Editing a nanobody against dynein light chain

How should a binder meet a surface that is oily in one place and charged in the next? This largely helical site on dynein light chain from Metakinetoplastina sets aromatic and aliphatic side chains beside acidic and basic ones. Covering nonpolar surface is generally favorable, whereas taking water away from a charge has a cost that a partner must repay.

The target sequence is: MAGTVAVVKESAMSRELQQDCIDCAAYALHELGLHEQTAIAQFIKRELDSKYGSRFHCIVGRSFGSYVGHDGQYFVYFLIGDCAFLIWRTVDTFEERVFYVPVDDLAIGRLQ

The starting binder, a nanobody of 121 residues, is: EVQLVESGGGTVQPGGSLRLSCEVSGTSSTILDMGWDRQAPGKQRELVATIRYNGSLEYADSVKGRFAISRDKDKNTVYLEMNNLKPEDTAVYYCDVWLYLRARGQFVDSWGQGTQVTVSS

Computed backbone of the complex, before any changes:
């Protein structure tokens, strides 16, 4: 996905995983031409689950609040154009109560 | 409505070969992943082989080197070449696809009714 401009706002991921998240989002937007934000999120989650193991989650939107628990090395928030992408992984969602408020004035909340 | 038609199953002796095919029709949609699962009597359904949207191939460890998956994008058809078949390959083989339904704006999984493969002397 050469030429894709992503603005990383927050990341706890390795550079390799971070780039895969960005490439996956860019592919959904530009190569598949997906318009529905739920379909974009579905594609990204499936791709990451396939490559890195299960329990990835994704929110796609222009404006959202969020408060999520995540595996400490599996969190990224970035923008491509006017779309915001919040991607994270959990170890066990019903047993993990890590709260995170993403930083944003329009797309995500502020980090604690 | 998406329809999947599997063919090519049958009975063969150990060491034999079969070629399965699955044609996907019935809707204007984008097919991303195509593949094969199988279910033997008394066992859970398991992945056999998949061709991903980006062309990468995945195989179950038990079939690597013996099975080969391929697709014909122009015909929306996926194939499974099965060689050196063993009794433990006996199962119902299901074609599955992951596709984007533009009318619904969502991805769905779809699979066929299955074709029986029996490997016995």

Residues are numbered sequentially along each chain, not by an antibody scheme, and CDR1, CDR2 and CDR3 are the nanobody's binding loops. Every structure and every effect on binding here comes from computation, not experiment. Each mutant is made from the running best, initially the starting design, and compared with it.

Binder Arg52, in CDR2, forms a salt bridge with target Glu47 and a hydrogen bond to Ser50, while lying near the like charge of Arg46. What effect does R52K have on affinity?

Result: No discernible effect is predicted, and the edit is not kept. Lysine retains the salt bridge but leaves both Ser50 and Arg46, and some hydrogen bonds rearrange elsewhere. Lost bonding and relieved repulsion may cancel.

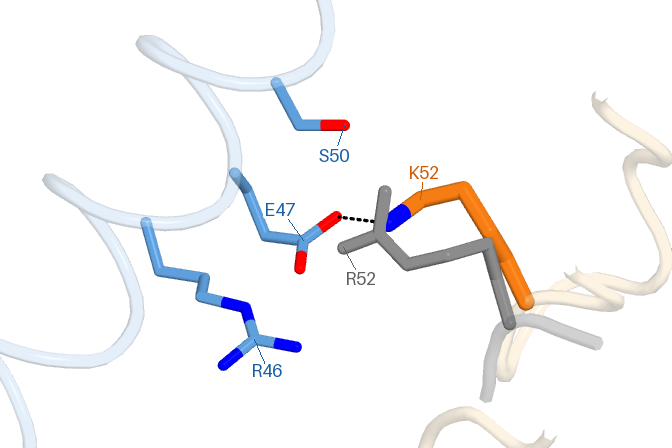
R52K is shown with the old side chain gray, the new one orange, and target Arg46, Glu47 and Ser50 blue. Only one of the repeated predictions is pictured each time, with dashes for its possible hydrogen bonds; the text counts only contacts that most of the models share.

Binder Tyr53, in CDR2, rests against target Tyr27, Phe43 and Glu47, and hydrogen bonds to that glutamate. How does Y53A rate as a modification?

Result: Harmful, most likely, so Tyr53 stays. The mutant cannot be placed reliably on the target, but a methyl group presumably cannot cover the aromatic surface that the ring does.

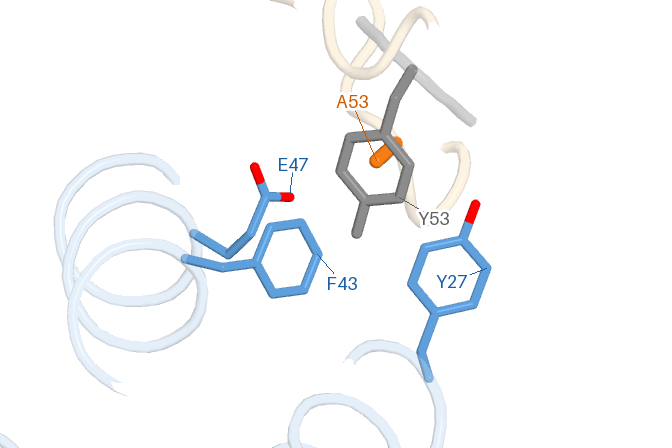
Y53A is shown with target Tyr27, Phe43 and Glu47.

Binder Phe107, in CDR3, lies against target Leu34, Ala39, Gln42 and Phe43, with a backbone hydrogen bond to Gln42. If F107K were built, would it beat the running best?

Result: Probably not; it is predicted to fall short and is dropped. Its contacts are uncertain, though putting a charge into a largely nonpolar patch is a plausible cost.

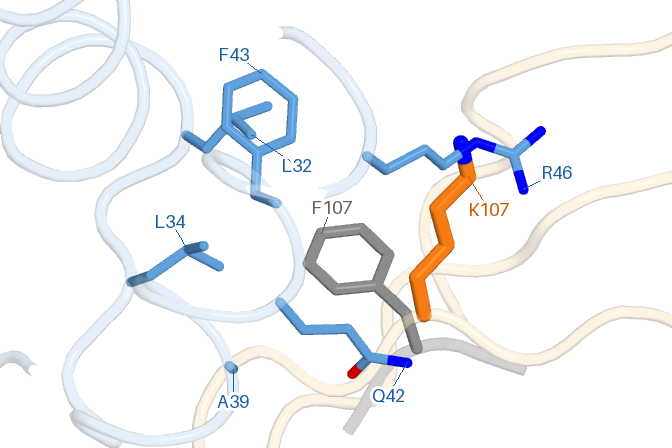
F107K is laid onto the earlier design's pose, with target Leu32, Leu34, Ala39, Gln42, Phe43 and Arg46.

Binder Asp109, in CDR3, makes a salt bridge with target Arg46. Claim: D109F is a better binder than the running best. Agree or disagree?

Result: Disagree; it is predicted to bind worse, and Asp109 remains. No dependable model of the complex emerges. The likely reason is that a neutral ring cannot replace the charge pairing.

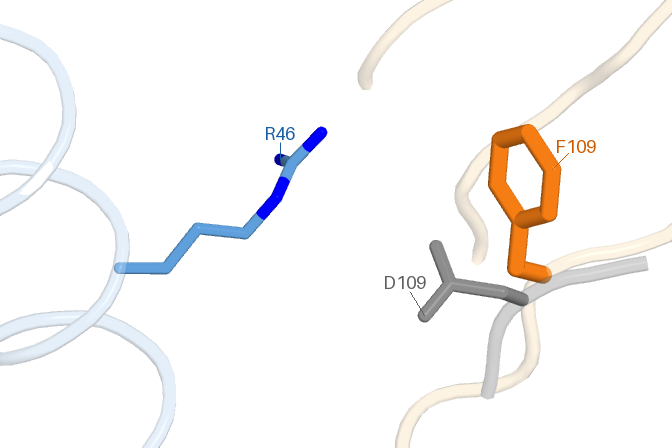
D109F is shown with target Arg46.

Binder Leu99, in CDR3, has no consistent contact with the target. If the binder carried L99Y, would binding get stronger?

Result: Yes, it is predicted to strengthen, and L99Y joins the running best. Tyrosine makes no lasting contact either, and binder Phe107 loses touch with target Phe43. The contacts do not explain the gain; an effect on loop shape is one possibility.

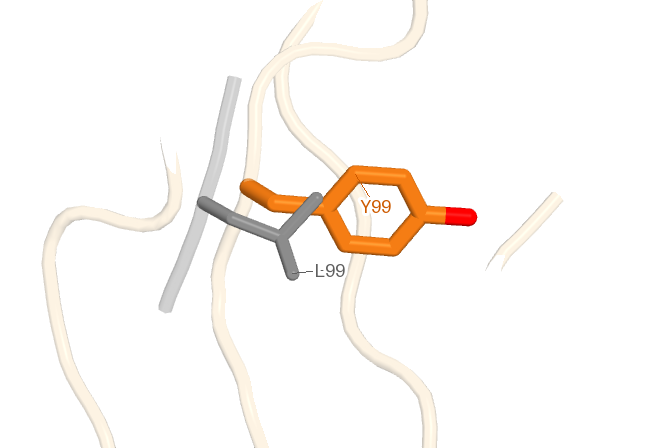
L99Y is shown with no target residue near enough to draw.

Binder Gln106, in CDR3, only brushes target Thr38, Ala39 and Gln42. What does Q106L do to affinity?

Result: Computed affinity hardly changes, so Gln106 stays. Leucine grazes Ala39 and Gln42, probably burying too little surface for its hydrophobicity to matter.

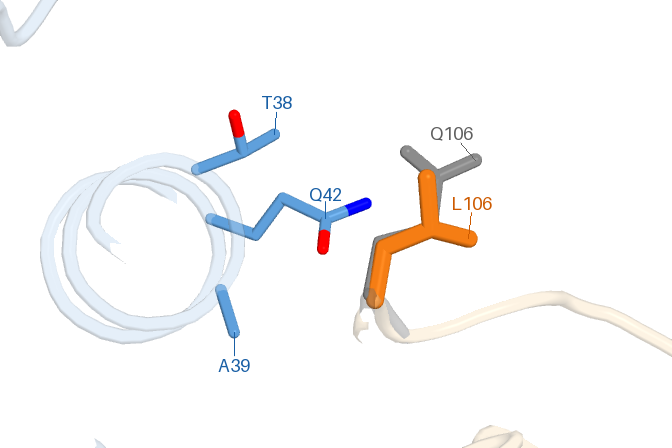
Q106L is shown with target Thr38, Ala39 and Gln42.

Binder Phe107 now sits against target Leu34, Ala39 and Gln42, keeping its backbone hydrogen bond to Gln42. How should F107H be rated?

Result: Harmful, by prediction, and it is set aside. Histidine preserves these contacts and even adds a hydrogen bond to Gln42. That bond may not repay the cost of removing water from a more polar ring.

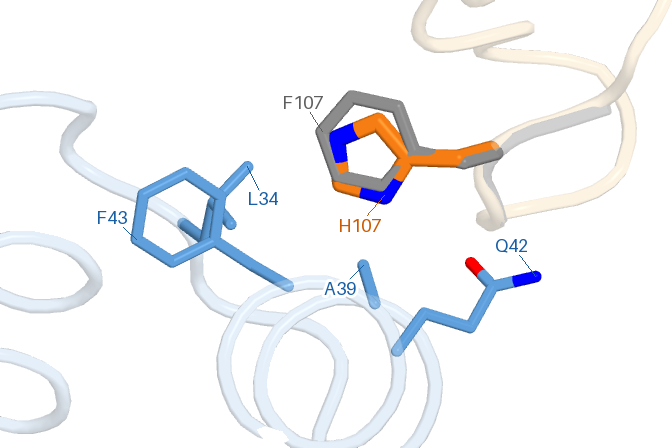
F107H is shown with target Leu34, Ala39, Gln42 and Phe43.

Binder Gly105, in CDR3, lightly touches target Glu36 and Ala39. Would G105S, if made, outdo the running best?

Result: Probably not; modelled binding is weaker, and glycine stays. Serine settles against Glu36, so lost contact is no obvious explanation. The loop may need a backbone conformation that glycine adopts more easily.

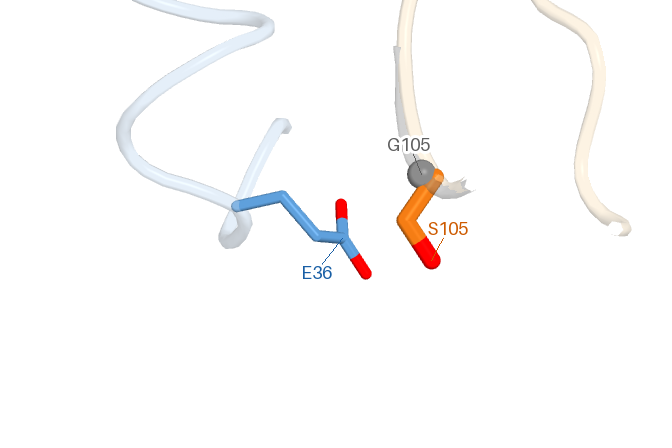
G105S is shown with target Glu36.

Binder Glu58, in CDR2, hydrogen bonds to target Ser50. Claim: E58N improves on the running best. Agree or disagree?

Result: Agree; it is predicted to bind better and is carried forward with L99Y. Asparagine has no persistent target contact in this model, so no new bond accounts for the gain. Removing a negative charge from the interface edge may help.

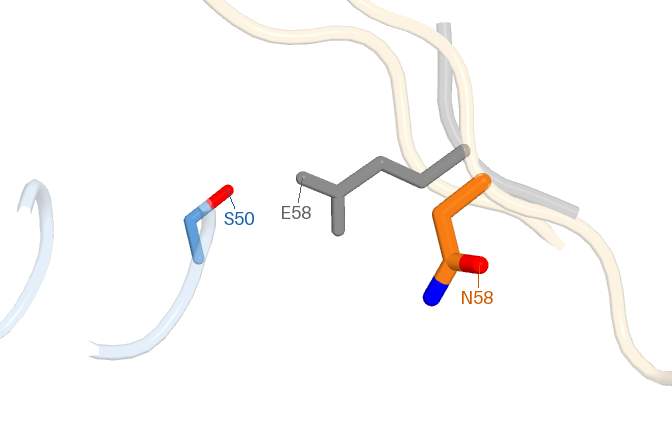
E58N is shown with target Ser50.

The ring of binder Phe107 still covers target Leu34, Ala39 and Gln42. Would binding strengthen with F107G, which removes the side chain?

Result: No, it is predicted to weaken greatly, and the edit is discarded. How this mutant sits on the target is unclear. Glycine probably leaves the patch uncovered and may also loosen CDR3.

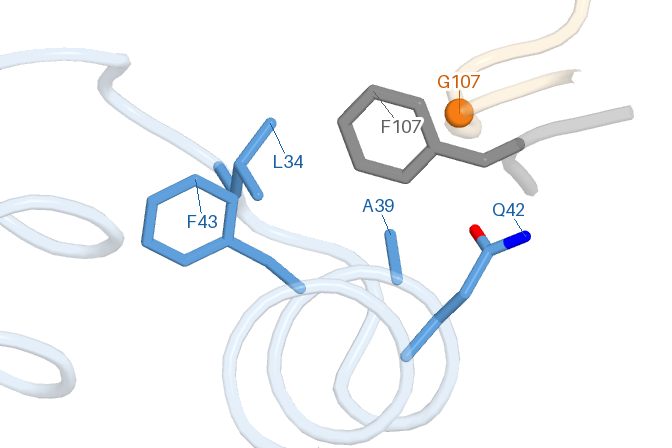
F107G is shown with target Leu34, Ala39, Gln42 and Phe43.

Binder Arg52 pairs with target Glu47, touches and hydrogen bonds to Ser50, and remains close to Arg46. How does R52L affect affinity?

Result: Predicted affinity increases, and R52L joins E58N/L99Y in the running best. Leucine rests on target Ser50 and Lys51, and the binder shifts. Binder Thr30 reaches target Leu32, while binder Tyr53 gains target Cys24 but loses its hydrogen bond to Glu47. Binder Asp33 gives up its salt bridge with target Arg46 and approaches Glu47, and binder Trp98 leaves target Gln42.

Unlike lysine, leucine removes the positive charge near the target's Arg46 and Lys51. That change and the new packing may outweigh the lost polar bonds.

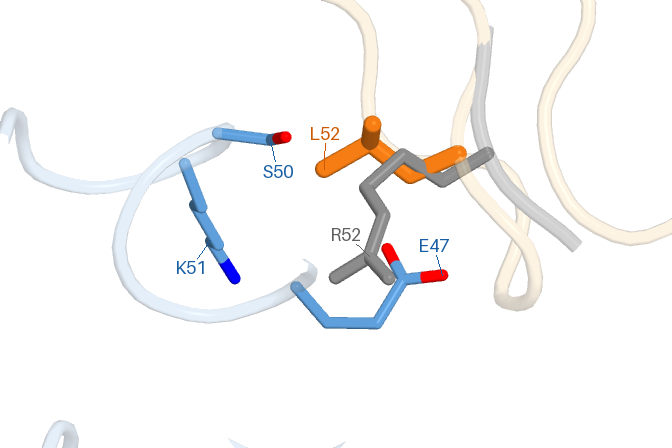
R52L is shown with the old binder laid onto the new pose, beside target Glu47, Ser50 and Lys51.

In the shifted complex, binder Phe107 contacts target Ala39, Gln42 and Phe43. How does F107V rate?

Result: Very harmful, most likely, so Phe107 stays. Valine touches Phe43 and has a backbone hydrogen bond to Gln42, but binder Leu52 and Ser56 lose their contacts with target Ser50 and Lys51, respectively. Hydrophobicity alone seems insufficient: together with lysine, histidine and glycine, valine points to a need for a large nonpolar ring.

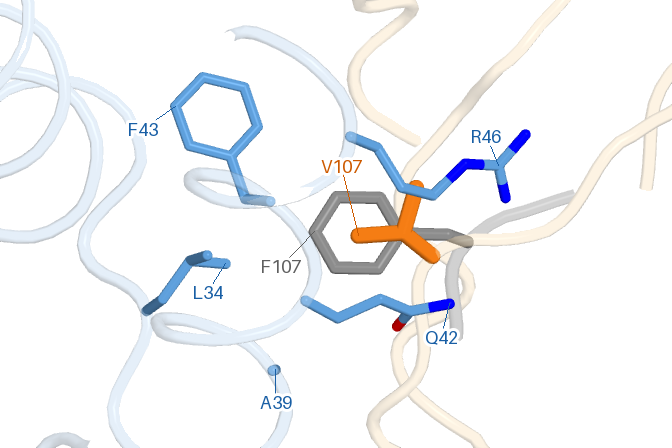
F107V is shown with target Leu34, Ala39, Gln42, Phe43 and Arg46.

Binder Tyr53 now nestles among target Cys24, Tyr27, Phe43 and Glu47. If Y53N were built, would it beat the running best?

Result: Probably not; it is predicted to fall far short and is dropped. Asparagine only skims Tyr27. The binder moves, restoring the salt bridge from its Asp33 to target Arg46 but losing packing against target Leu32 and Ser50. As with alanine, the missing ring is the likely cause.

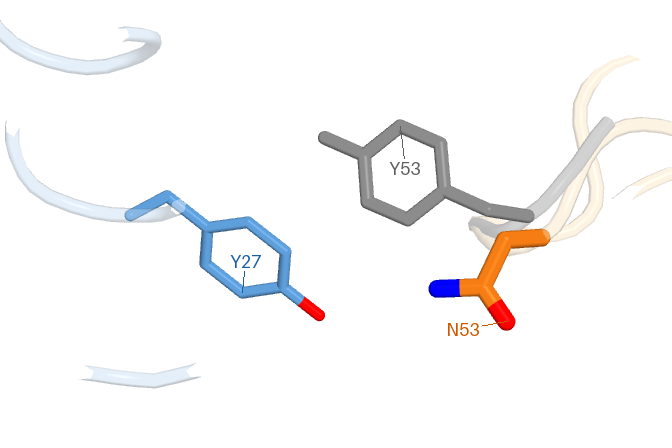
Y53N is shown with the old binder laid onto the new pose, beside target Tyr27.

Binder Thr30, in CDR1, leans on target Leu32. Claim: T30V binds better than the running best. Agree or disagree?

Result: Disagree; predicted binding is about equal, and Thr30 is retained. Valine makes the same contact. The side chains have similar shapes, which suggests that the hydroxyl matters little.

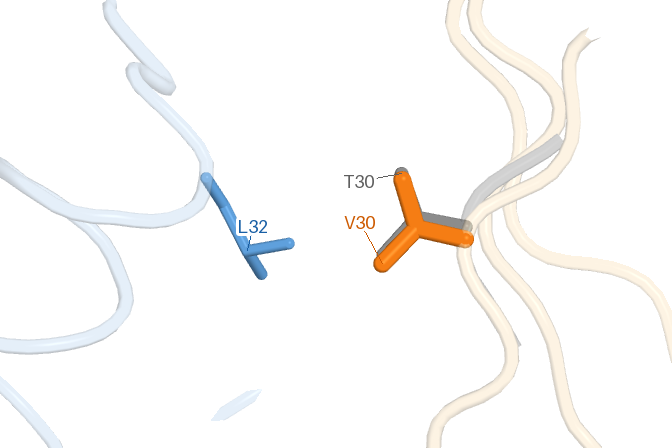
T30V is shown with target Leu32.

Binder Trp98, in CDR3, spreads across target Phe43, Arg46 and Glu47. If the binder carried W98I, would it bind more strongly?

Result: No, binding is expected to weaken, so Trp98 stays. Isoleucine makes only glancing contact with Arg46. It apparently lacks the reach of the flat indole, which can meet both an aromatic ring and the stems of charged side chains.

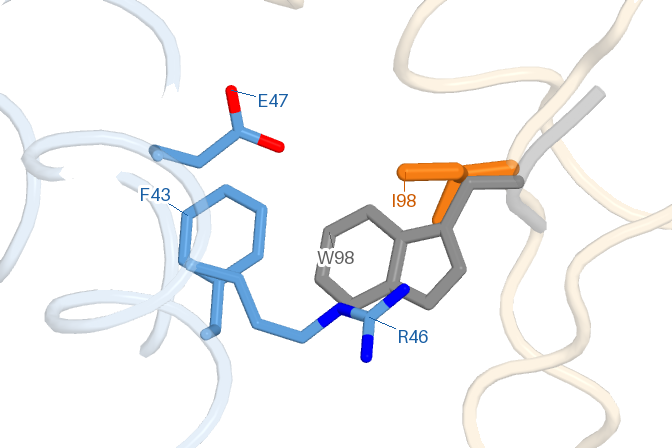
W98I is shown with target Phe43, Arg46 and Glu47.

Binder Leu52 lies along target Ser50 and Lys51. What is the effect of L52P on affinity?

Result: Predicted affinity decreases, and leucine is kept. Proline just reaches target Glu47, binder Ser56 leaves target Lys51, and binder Asn58 loses a hydrogen bond that it makes to the target's Ser50 backbone in the running best. Removing the charge at position 52 seems not to be enough; proline may be too short or may distort CDR2.

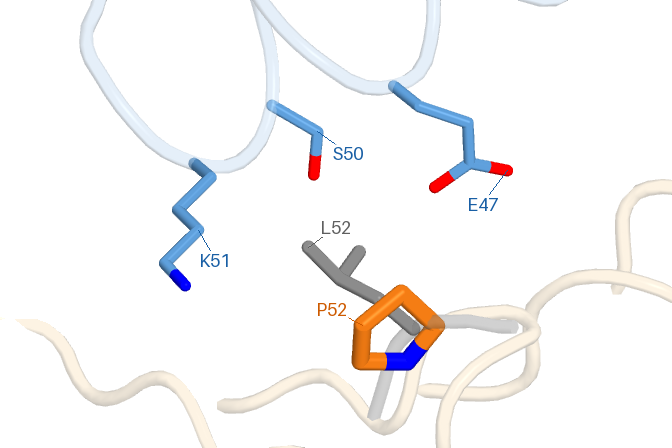
L52P is shown with target Glu47, Ser50 and Lys51.

Binder Asp33, in CDR1, sits near the like charge of target Glu47. How does D33N rate as a modification?

Result: Neutral, most likely, and it is not adopted. Asparagine replaces the repulsion with a hydrogen bond to Glu47. The exchange looks favorable, so the contacts do not explain the lack of gain.

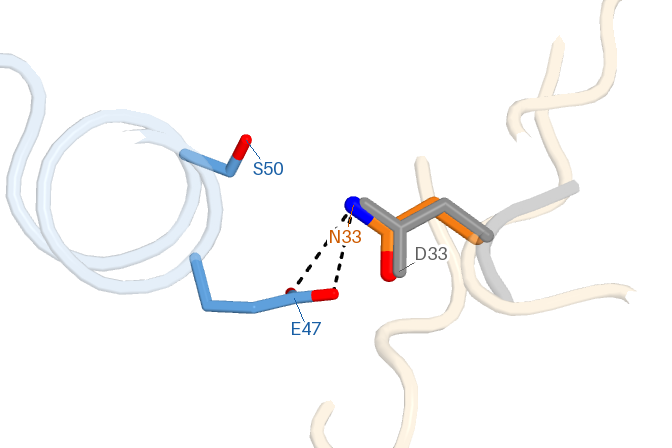
D33N is shown with target Glu47 and Ser50.

The best design overall is R52L/E58N/L99Y, predicted to bind far better than the start, with moderate confidence in its modelled interface. Its sequence is: EVQLVESGGGTVQPGGSLRLSCEVSGTSSTILDMGWDRQAPGKQRELVATILYNGSLNYADSVKGRFAISRDKDKNTVYLEMNNLKPEDTAVYYCDVWYYLRARGQFVDSWGQGTQVTVSS

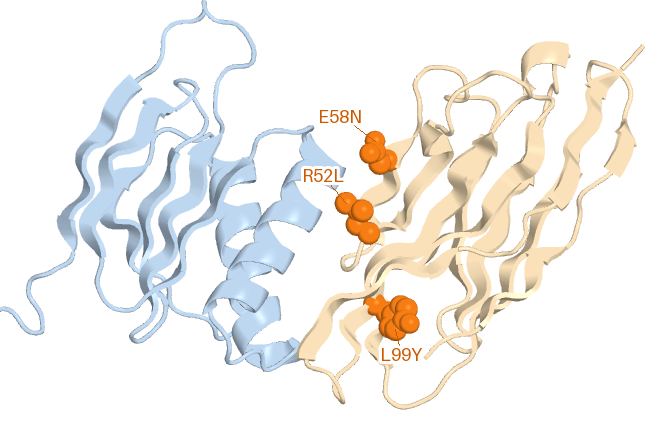
The whole final complex is shown with the target pale blue, the binder pale orange, and side chains that differ from the start as orange spheres.

The predictions favor a binder that gathers large aromatic side chains around target Phe43. Binder Tyr53 extends toward target Cys24 and Tyr27, binder Trp98 covers target Arg46 and Glu47, and binder Phe107 covers target Ala39 and Gln42. Beside this core, they favor an acidic residue at binder position 109 to pair with target Arg46, leucine at 52 against target Ser50 and Lys51, and neutral asparagine at 58. Within CDR3, tyrosine at 99 and glycine at 105 are preferred, perhaps for loop shape, while binder positions 30, 33 and 106 tolerate the edits tried.

The predictions argue against shrinking the core aromatics, making binder position 107 polar or charged, or putting proline at 52. They also caution against choosing edits for polar bonds alone: on this surface an added hydrogen bond need not help, and a salt bridge can be worth trading for nonpolar contact.